# Changing a nanobody's loops against adenosylmethionine decarboxylase

Target, adenosylmethionine decarboxylase from the Bacteroidota/Chlorobiota group: MMNKYSLIFEMCHCKKHNLYDNQLVEKLFTDMLKSSGFTVITTMKHDFEPQGLTFVAILSESHALVHSYPEENRLSIDIYTCSDPDKLENFIELATHEFEPEKYFFKVLDRNRLVDE

Starting nanobody: QVQLVESGGGSVQAGGSLRLSCAASGQTSSVKAYGWFRQAPGKEREGVAALRVLLELTYYADSVKGRFTVSLDNAKNTVYLQMNSLKPEDTALYYCAAVLPIVRNVLNVGNMGYWGQGTQVTVSA

Computed backbone of the complex, before any changes:
Amino acid sequence: MMNKYSLIFEMCHCKKHNLYDNQLVEKLFTDMLKSSGFTVITTMKHDFEPQGLTFVAILSESHALVHSYPEENRLSIDIYTCSDPDKLENFIELATHEFEPEKYFFKVLDRNRLVDE
Amino acid sequence: QVQLVESGGGSVQAGGSLRLSCAASGQTSSVKAYGWFRQAPGKEREGVAALRVLLELTYYADSVKGRFTVSLDNAKNTVYLQMNSLKPEDTALYYCAAVLPIVRNVLNVGNMGYWGQGTQVTVSA
């Protein structure tokens, strides 16, 4: 049975980095994915007016995305992976260290359990 | 720097149930995963059940899936192993273990950094 995990992850009131800088958010997000053990295949993005970013990475084993809300110092992150969940835990630790949110929240859903119940 | 003390072992007839407890103390806020392992006489120690603290994900050896449940009461720093439908082949010394770094396989004996003294479980036919 192949792993199927979804992470839903919110970082609120991030104290580090200028989130109005979309290129910086793209770079940090991509670097964190790689350092967590994910392989990034390709990326896509949309820059919003007057601010904000949606950035998507296709991973060798699924996908990841980030939505930025610079006016709230907030990042909303989804990661779907078929690999081992240690990569998700690594990502959460790297991201909270990198952005220093005042608070953060996440849920991990085991999609196999969802269909079996 | 993590101490682990198991309790709840004993003798039971096949088909019965037991609940093991593992009280953790010391640097428990640094623990990334807890696991239950067992060693039958003349056999190597093997992973039985484990959980990742942050993600709240649980893992089971195939031989115990559906019969055993691992859980954590994080407020009490106590890990439990509920063992149902016990079989004679479950007879073993059961150990609680903990690991501080994030590891890929939480059921692997070699990845654990701290161990308890063990509690005996004996299942008679």

The site is an acidic, mostly helical stretch of the target (D84, P85, D86, E89, N90, I92, E93) beside strand residues Y5, F106 and V108. Numbering is sequential along each chain and follows no antibody scheme.

In the starting nanobody, K32 of CDR1 forms a salt bridge with target E93. CDR2 pairs R52 with target E89 and spreads L54, L55 and L57 over the helix and strands. CDR3 lays I102 along the helix and pairs R104 with target D84.

All structures and effects on binding here are computed, not measured. Each variant is built on and compared with the current lead, the best design so far.

## 1. R104→S

R104→S leaves predicted affinity about the same, so the starting design remains the current lead. The CDR3 arginine rests against target D84 and forms a salt bridge with it, whereas serine only grazes D84 and D86. That ion pair appears to contribute little.

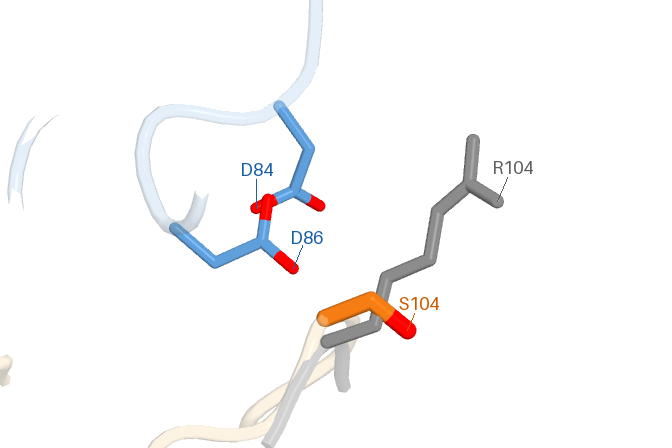
R104→S beside target D84 and D86, with the old side chain gray, the new one orange and target residues blue. In every panel, a dashed line is a polar contact in that particular model; the text follows the consensus of the predictions, so the two can differ.

## 2. L55→N + V103→K

L55→N + V103→K gives a predicted loss. Binder L55 covers target P85 and E89, while V103 brushes D86. The variant has no reliable pose. A polar asparagine may be a poor partner for the proline ring, but either change could be responsible.

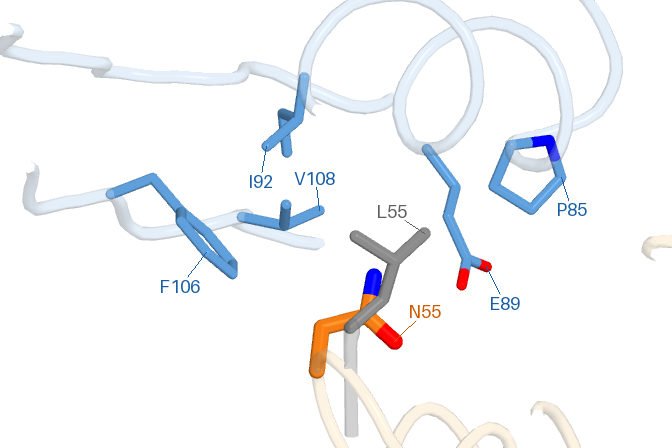
L55→N laid onto the earlier pose, near target P85, E89, F106 and V108.

## 3. R52→H

With R52→H, the modelled interaction gets weaker. The CDR2 arginine lies against target D86 and pairs with E89, and the variant cannot be placed confidently. Histidine is shorter and mostly neutral, so it probably lacks the reach and charge for this acidic patch.

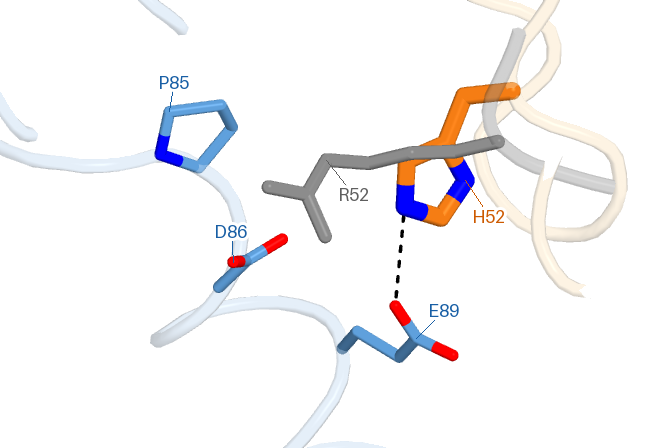
R52→H with target P85, D86 and E89.

## 4. R52→K + L57→V

R52→K + L57→V is predicted to diminish binding, and its pose is uncertain. Lysine keeps the charge facing target E89 but lacks arginine's broad hydrogen-bonding group. Valine may fall short of target Y5, P85 and V108, which leucine covers. The two effects cannot be separated.

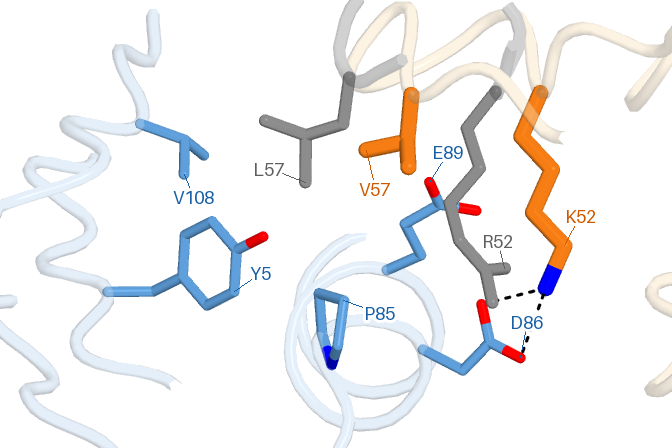
R52→K + L57→V with target Y5, P85, D86, E89 and V108.

## 5. R52→I + L54→V + L55→Y + R104→L

The predicted effect of R52→I + L54→V + L55→Y + R104→L is negative. The changes remove the arginines paired with target E89 and D84 and reshape the hydrophobic face over P85 and F106. No dependable pose emerges, so poorer charge matching is only a plausible explanation.

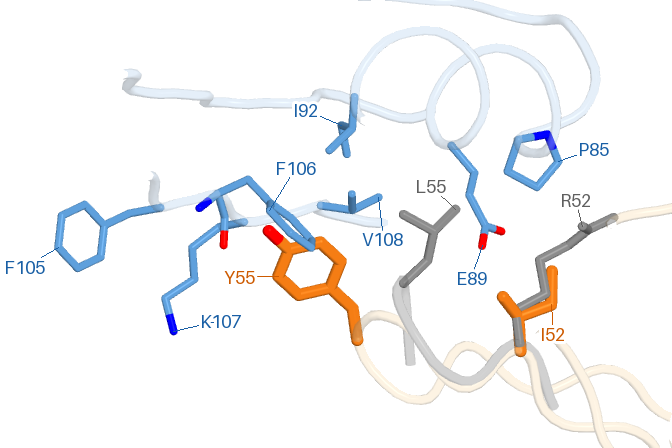
L55→Y and R52→I laid onto the earlier pose, near target P85, E89, I92, F106 and V108.

## 6. R52→H + I102→H

Predicted affinity is lower for R52→H + I102→H. Besides replacing the arginine paired with target E89, this puts a polar ring where binder I102 follows target D86, E89, N90 and E93. The new contacts are unresolved, and since R52→H is unfavorable alone, little can be concluded about position 102.

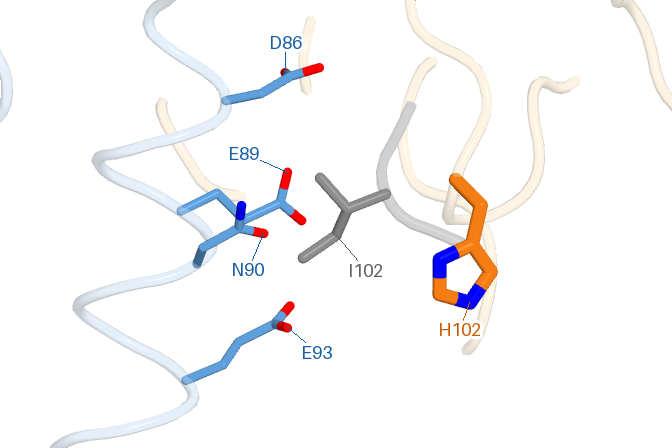
I102→H with target D86, E89, N90 and E93.

## 7. L54→M

L54→M gives a large predicted gain and becomes the current lead. Leucine at this CDR2 position contacts target E89 and F106. Methionine keeps both and extends to I92 and E93, suggesting that a longer, flexible, nonpolar chain better fills the space between helix and strand. Nearby, binder R52 now packs against target E89, and binder L55 reaches target V108.

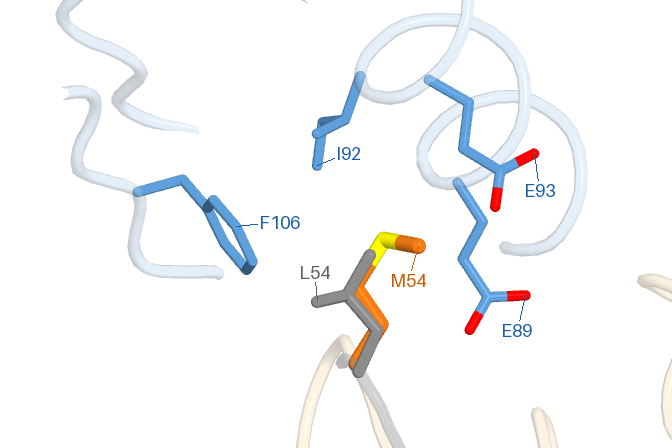
L54→M with target E89, I92, E93 and F106.

## 8. M54→K + R104→S

M54→K + R104→S makes the modelled interaction much weaker, with no trustworthy pose. R104→S was neutral earlier, so suspicion falls on the lysine. It is long and flexible like methionine, but would bring a charge against the target's hydrophobic I92 and F106.

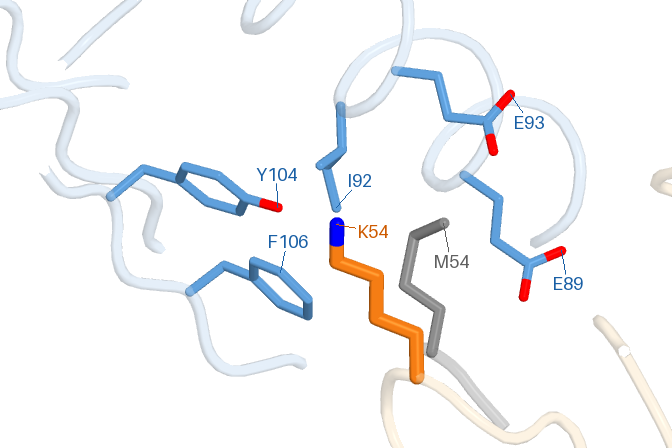
M54→K laid onto the earlier pose, near target E89, I92, E93 and F106.

## 9. V103→I

V103→I has a negative predicted effect. The CDR3 valine brushes target D86, while isoleucine makes no lasting contact. Its neighbor I102 loses its packing against target D86 and E89. Binder R52 gains salt bridges to D84 and D86 but stops packing against E89. The added bulk may shift the loop, at a cost that the new ion pairs do not repay.

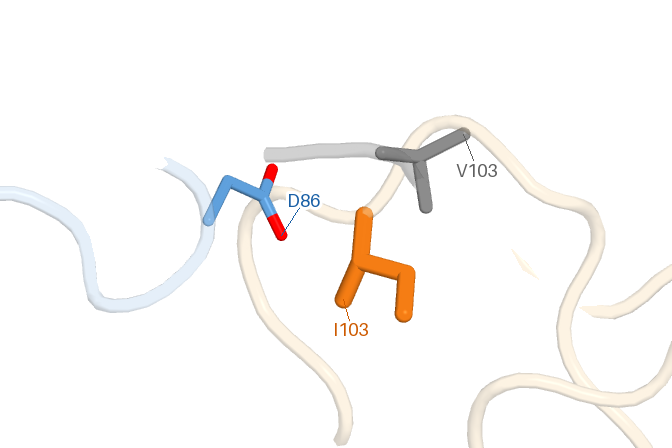
V103→I beside target D86.

## 10. A33→V + V103→I

A33→V + V103→I is predicted to boost binding, and both changes enter the current lead. Position 33 in CDR1 makes no steady target contact before or after, and I103 only grazes target D86. Binder R104 gains a salt bridge to D86, while R52 again loses its packing against E89.

Since V103→I alone was unfavorable, A33→V makes the difference in this background. It may support the loops from within the nanobody, as I102 keeps its contacts this time.

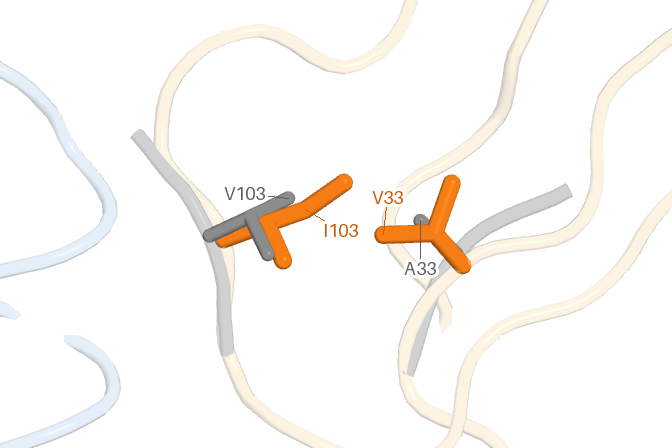
A33→V + V103→I, with no target residue close enough to draw.

## 11. M54→L + I103→V

M54→L + I103→V produces a large predicted loss. Leucine retains target E89 and F106 but gives up I92 and E93, and binder L55 leaves target V108. Position 103 skims D86 either way. The contacts mirror variant 7 and point to position 54, although I103→V may contribute.

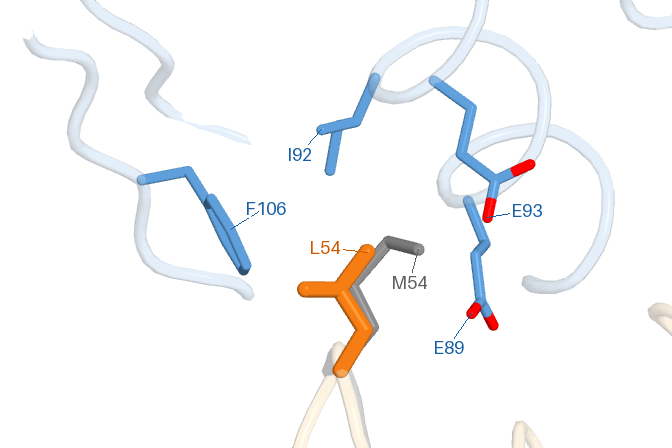
M54→L with target E89, I92, E93 and F106.

## 12. I102→K

With I102→K, predicted affinity is far lower. Isoleucine packs along target D86, E89, N90 and E93. Lysine keeps that packing only at D86, instead forming a hydrogen bond to N90 and a salt bridge with E93.

Elsewhere in the binder, R52 switches its salt bridge from target E89 to D86, M54 loses E93 and R104 stops packing against D86, though T58 gains a hydrogen bond to target R113. Even on an acidic helix, a matching charge seems a poor trade for close nonpolar packing.

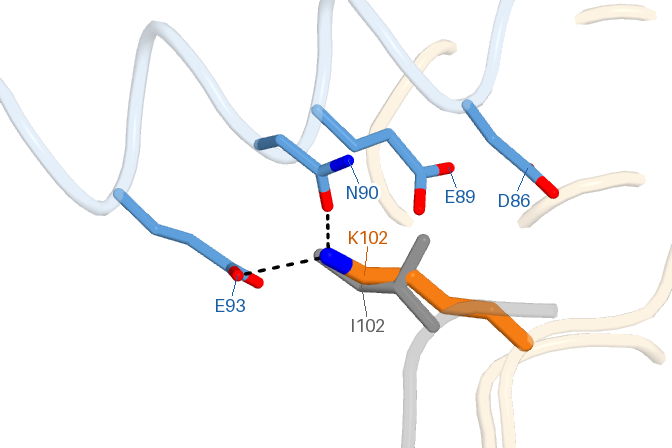
I102→K with target D86, E89, N90 and E93.

## 13. E56→G + P101→R

The modelled interaction gets stronger with E56→G + P101→R, which becomes the current lead. Neither position, in CDR2 and CDR3 respectively, holds a steady target contact before or after, but binder T58 gains a hydrogen bond to target R113. Both changes make the nanobody more positive, which may suit the acidic site, and both could loosen their loops. Neither can be credited alone.

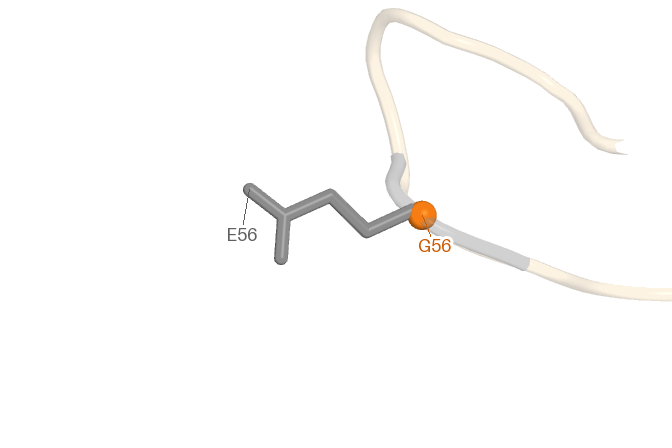
E56→G, with no target residue close enough to draw.

## 14. L100→I + R104→S

L100→I + R104→S is predicted to be roughly neutral and is not kept. Binder position 100 stays off the target. Serine gives up arginine's salt bridges with target D84 and D86, but also removes a positive charge close to target K87. These effects may cancel.

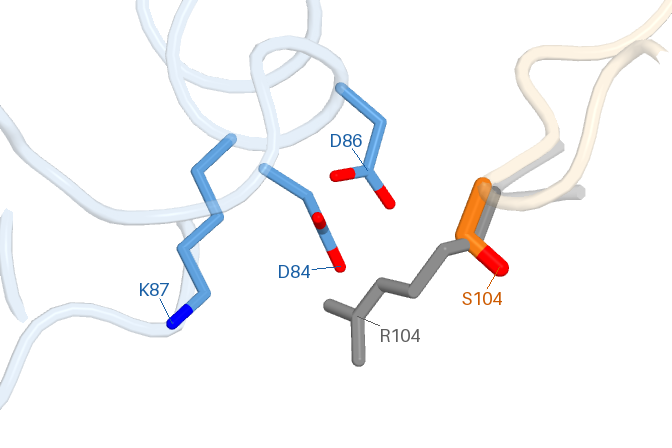
R104→S with target D84, D86 and K87.

## 15. Y59→L + R104→S + N105→K + G110→A

Predicted affinity is higher for Y59→L + R104→S + N105→K + G110→A, and all four changes join the current lead. In CDR3, S104 hydrogen-bonds to target D84, and K105 forms a salt bridge with it where asparagine had no steady contact. Binder L59 loses tyrosine's faint contact with target Y5 and P85, and position 110 remains off the interface.

Moving the charge from 104 to 105 may engage D84 while easing repulsion from target K87, but no variant isolates this.

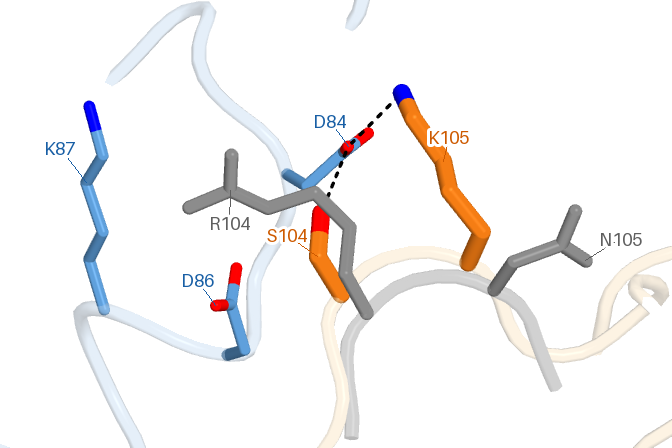
R104→S and N105→K with target D84, D86 and K87.

## 16. R52→H + I102→N + I103→L + S104→R

R52→H + I102→N + I103→L + S104→R is predicted to diminish binding sharply, and no reliable pose is found. In the current lead, R52 and I102 sit against the target helix, I103 grazes D86 and S104 bonds to D84. Earlier variants make the changes at 52 and 102 likely contributors.

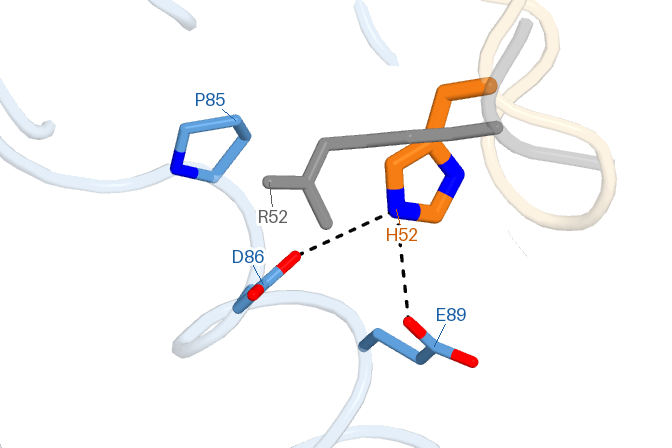
R52→H with target P85, D86 and E89.

## 17. I102→V

I102→V gives a predicted loss. Valine, one carbon smaller, still covers target D86 and E89 but no longer reaches N90 and E93. Binder S104 also trades its hydrogen bond to D84 for packing against D86. Position 102 appears to need length as well as nonpolar character.

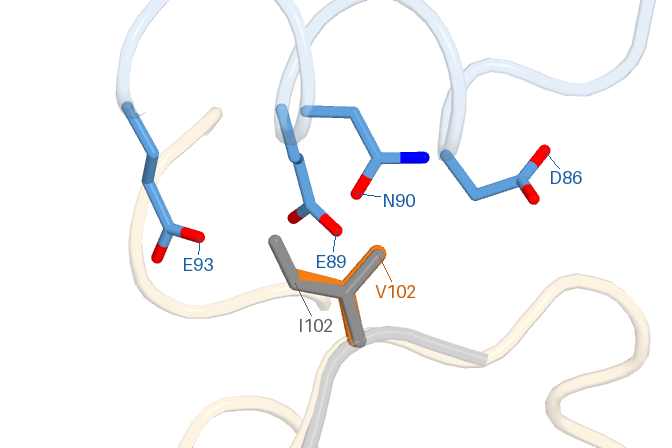
I102→V with target D86, E89, N90 and E93.

## 18. R52→I + M54→K

The predicted effect of R52→I + M54→K is strongly negative. The variant cannot be positioned with confidence, but its chemistry suggests a double mismatch: isoleucine cannot form arginine's salt bridge with target E89, and lysine puts a charge where methionine meets I92 and F106.

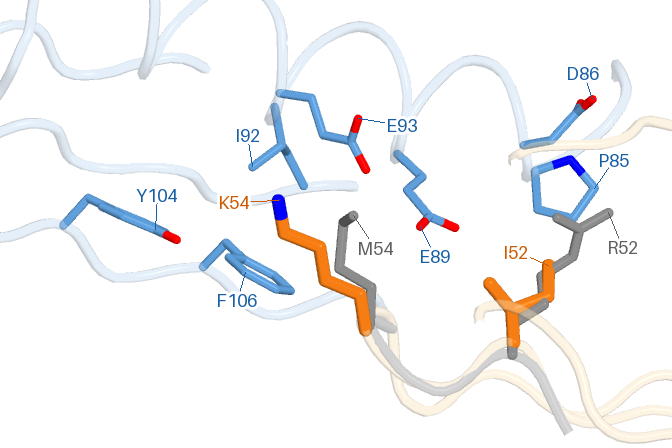
R52→I + M54→K with target P85, D86, E89, I92, E93 and F106.

## The final design and what the target favors

Variant 15 is the best design overall, with far higher predicted affinity than the start and a confidently modelled interface. It carries A33→V + L54→M + E56→G + Y59→L + P101→R + V103→I + R104→S + N105→K + G110→A.

Final nanobody: QVQLVESGGGSVQAGGSLRLSCAASGQTSSVKVYGWFRQAPGKEREGVAALRVMLGLTLYADSVKGRFTVSLDNAKNTVYLQMNSLKPEDTALYYCAAVLRIISKVLNVANMGYWGQGTQVTVSA

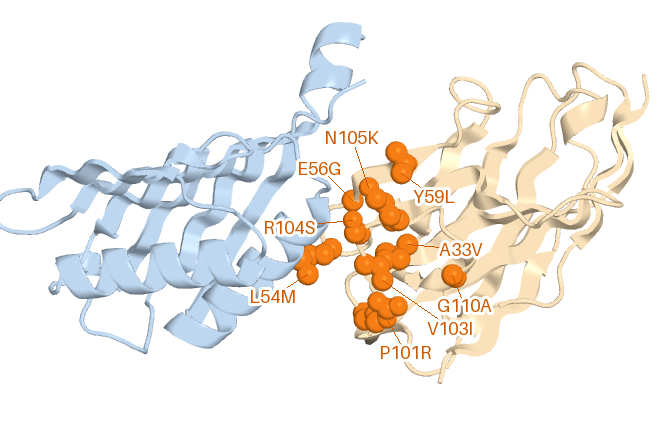
The final complex, with the target pale blue, the binder pale orange and side chains that differ from the start as orange spheres.

The predictions favor a well-filled nonpolar center. Methionine at binder position 54, reaching target I92 and F106, is the clearest single improvement. Isoleucine at 102 spans the helix from D86 to E93. Binder L55 and L57 cover target P85 and the strands, though they were only changed in combination with other positions.

Around that center, the models favor well-placed partners for the target's acids: binder R52 for E89, K32 (never varied) for E93, and S104 with K105 for D84. Arginine at 104 is dispensable, whereas every variant replacing R52 has lower predicted affinity. Positions without direct contact, such as 33, can also help.

The predictions argue against lysine at 54 or 102, against shortening either side chain, and against adding salt bridges at the expense of close packing.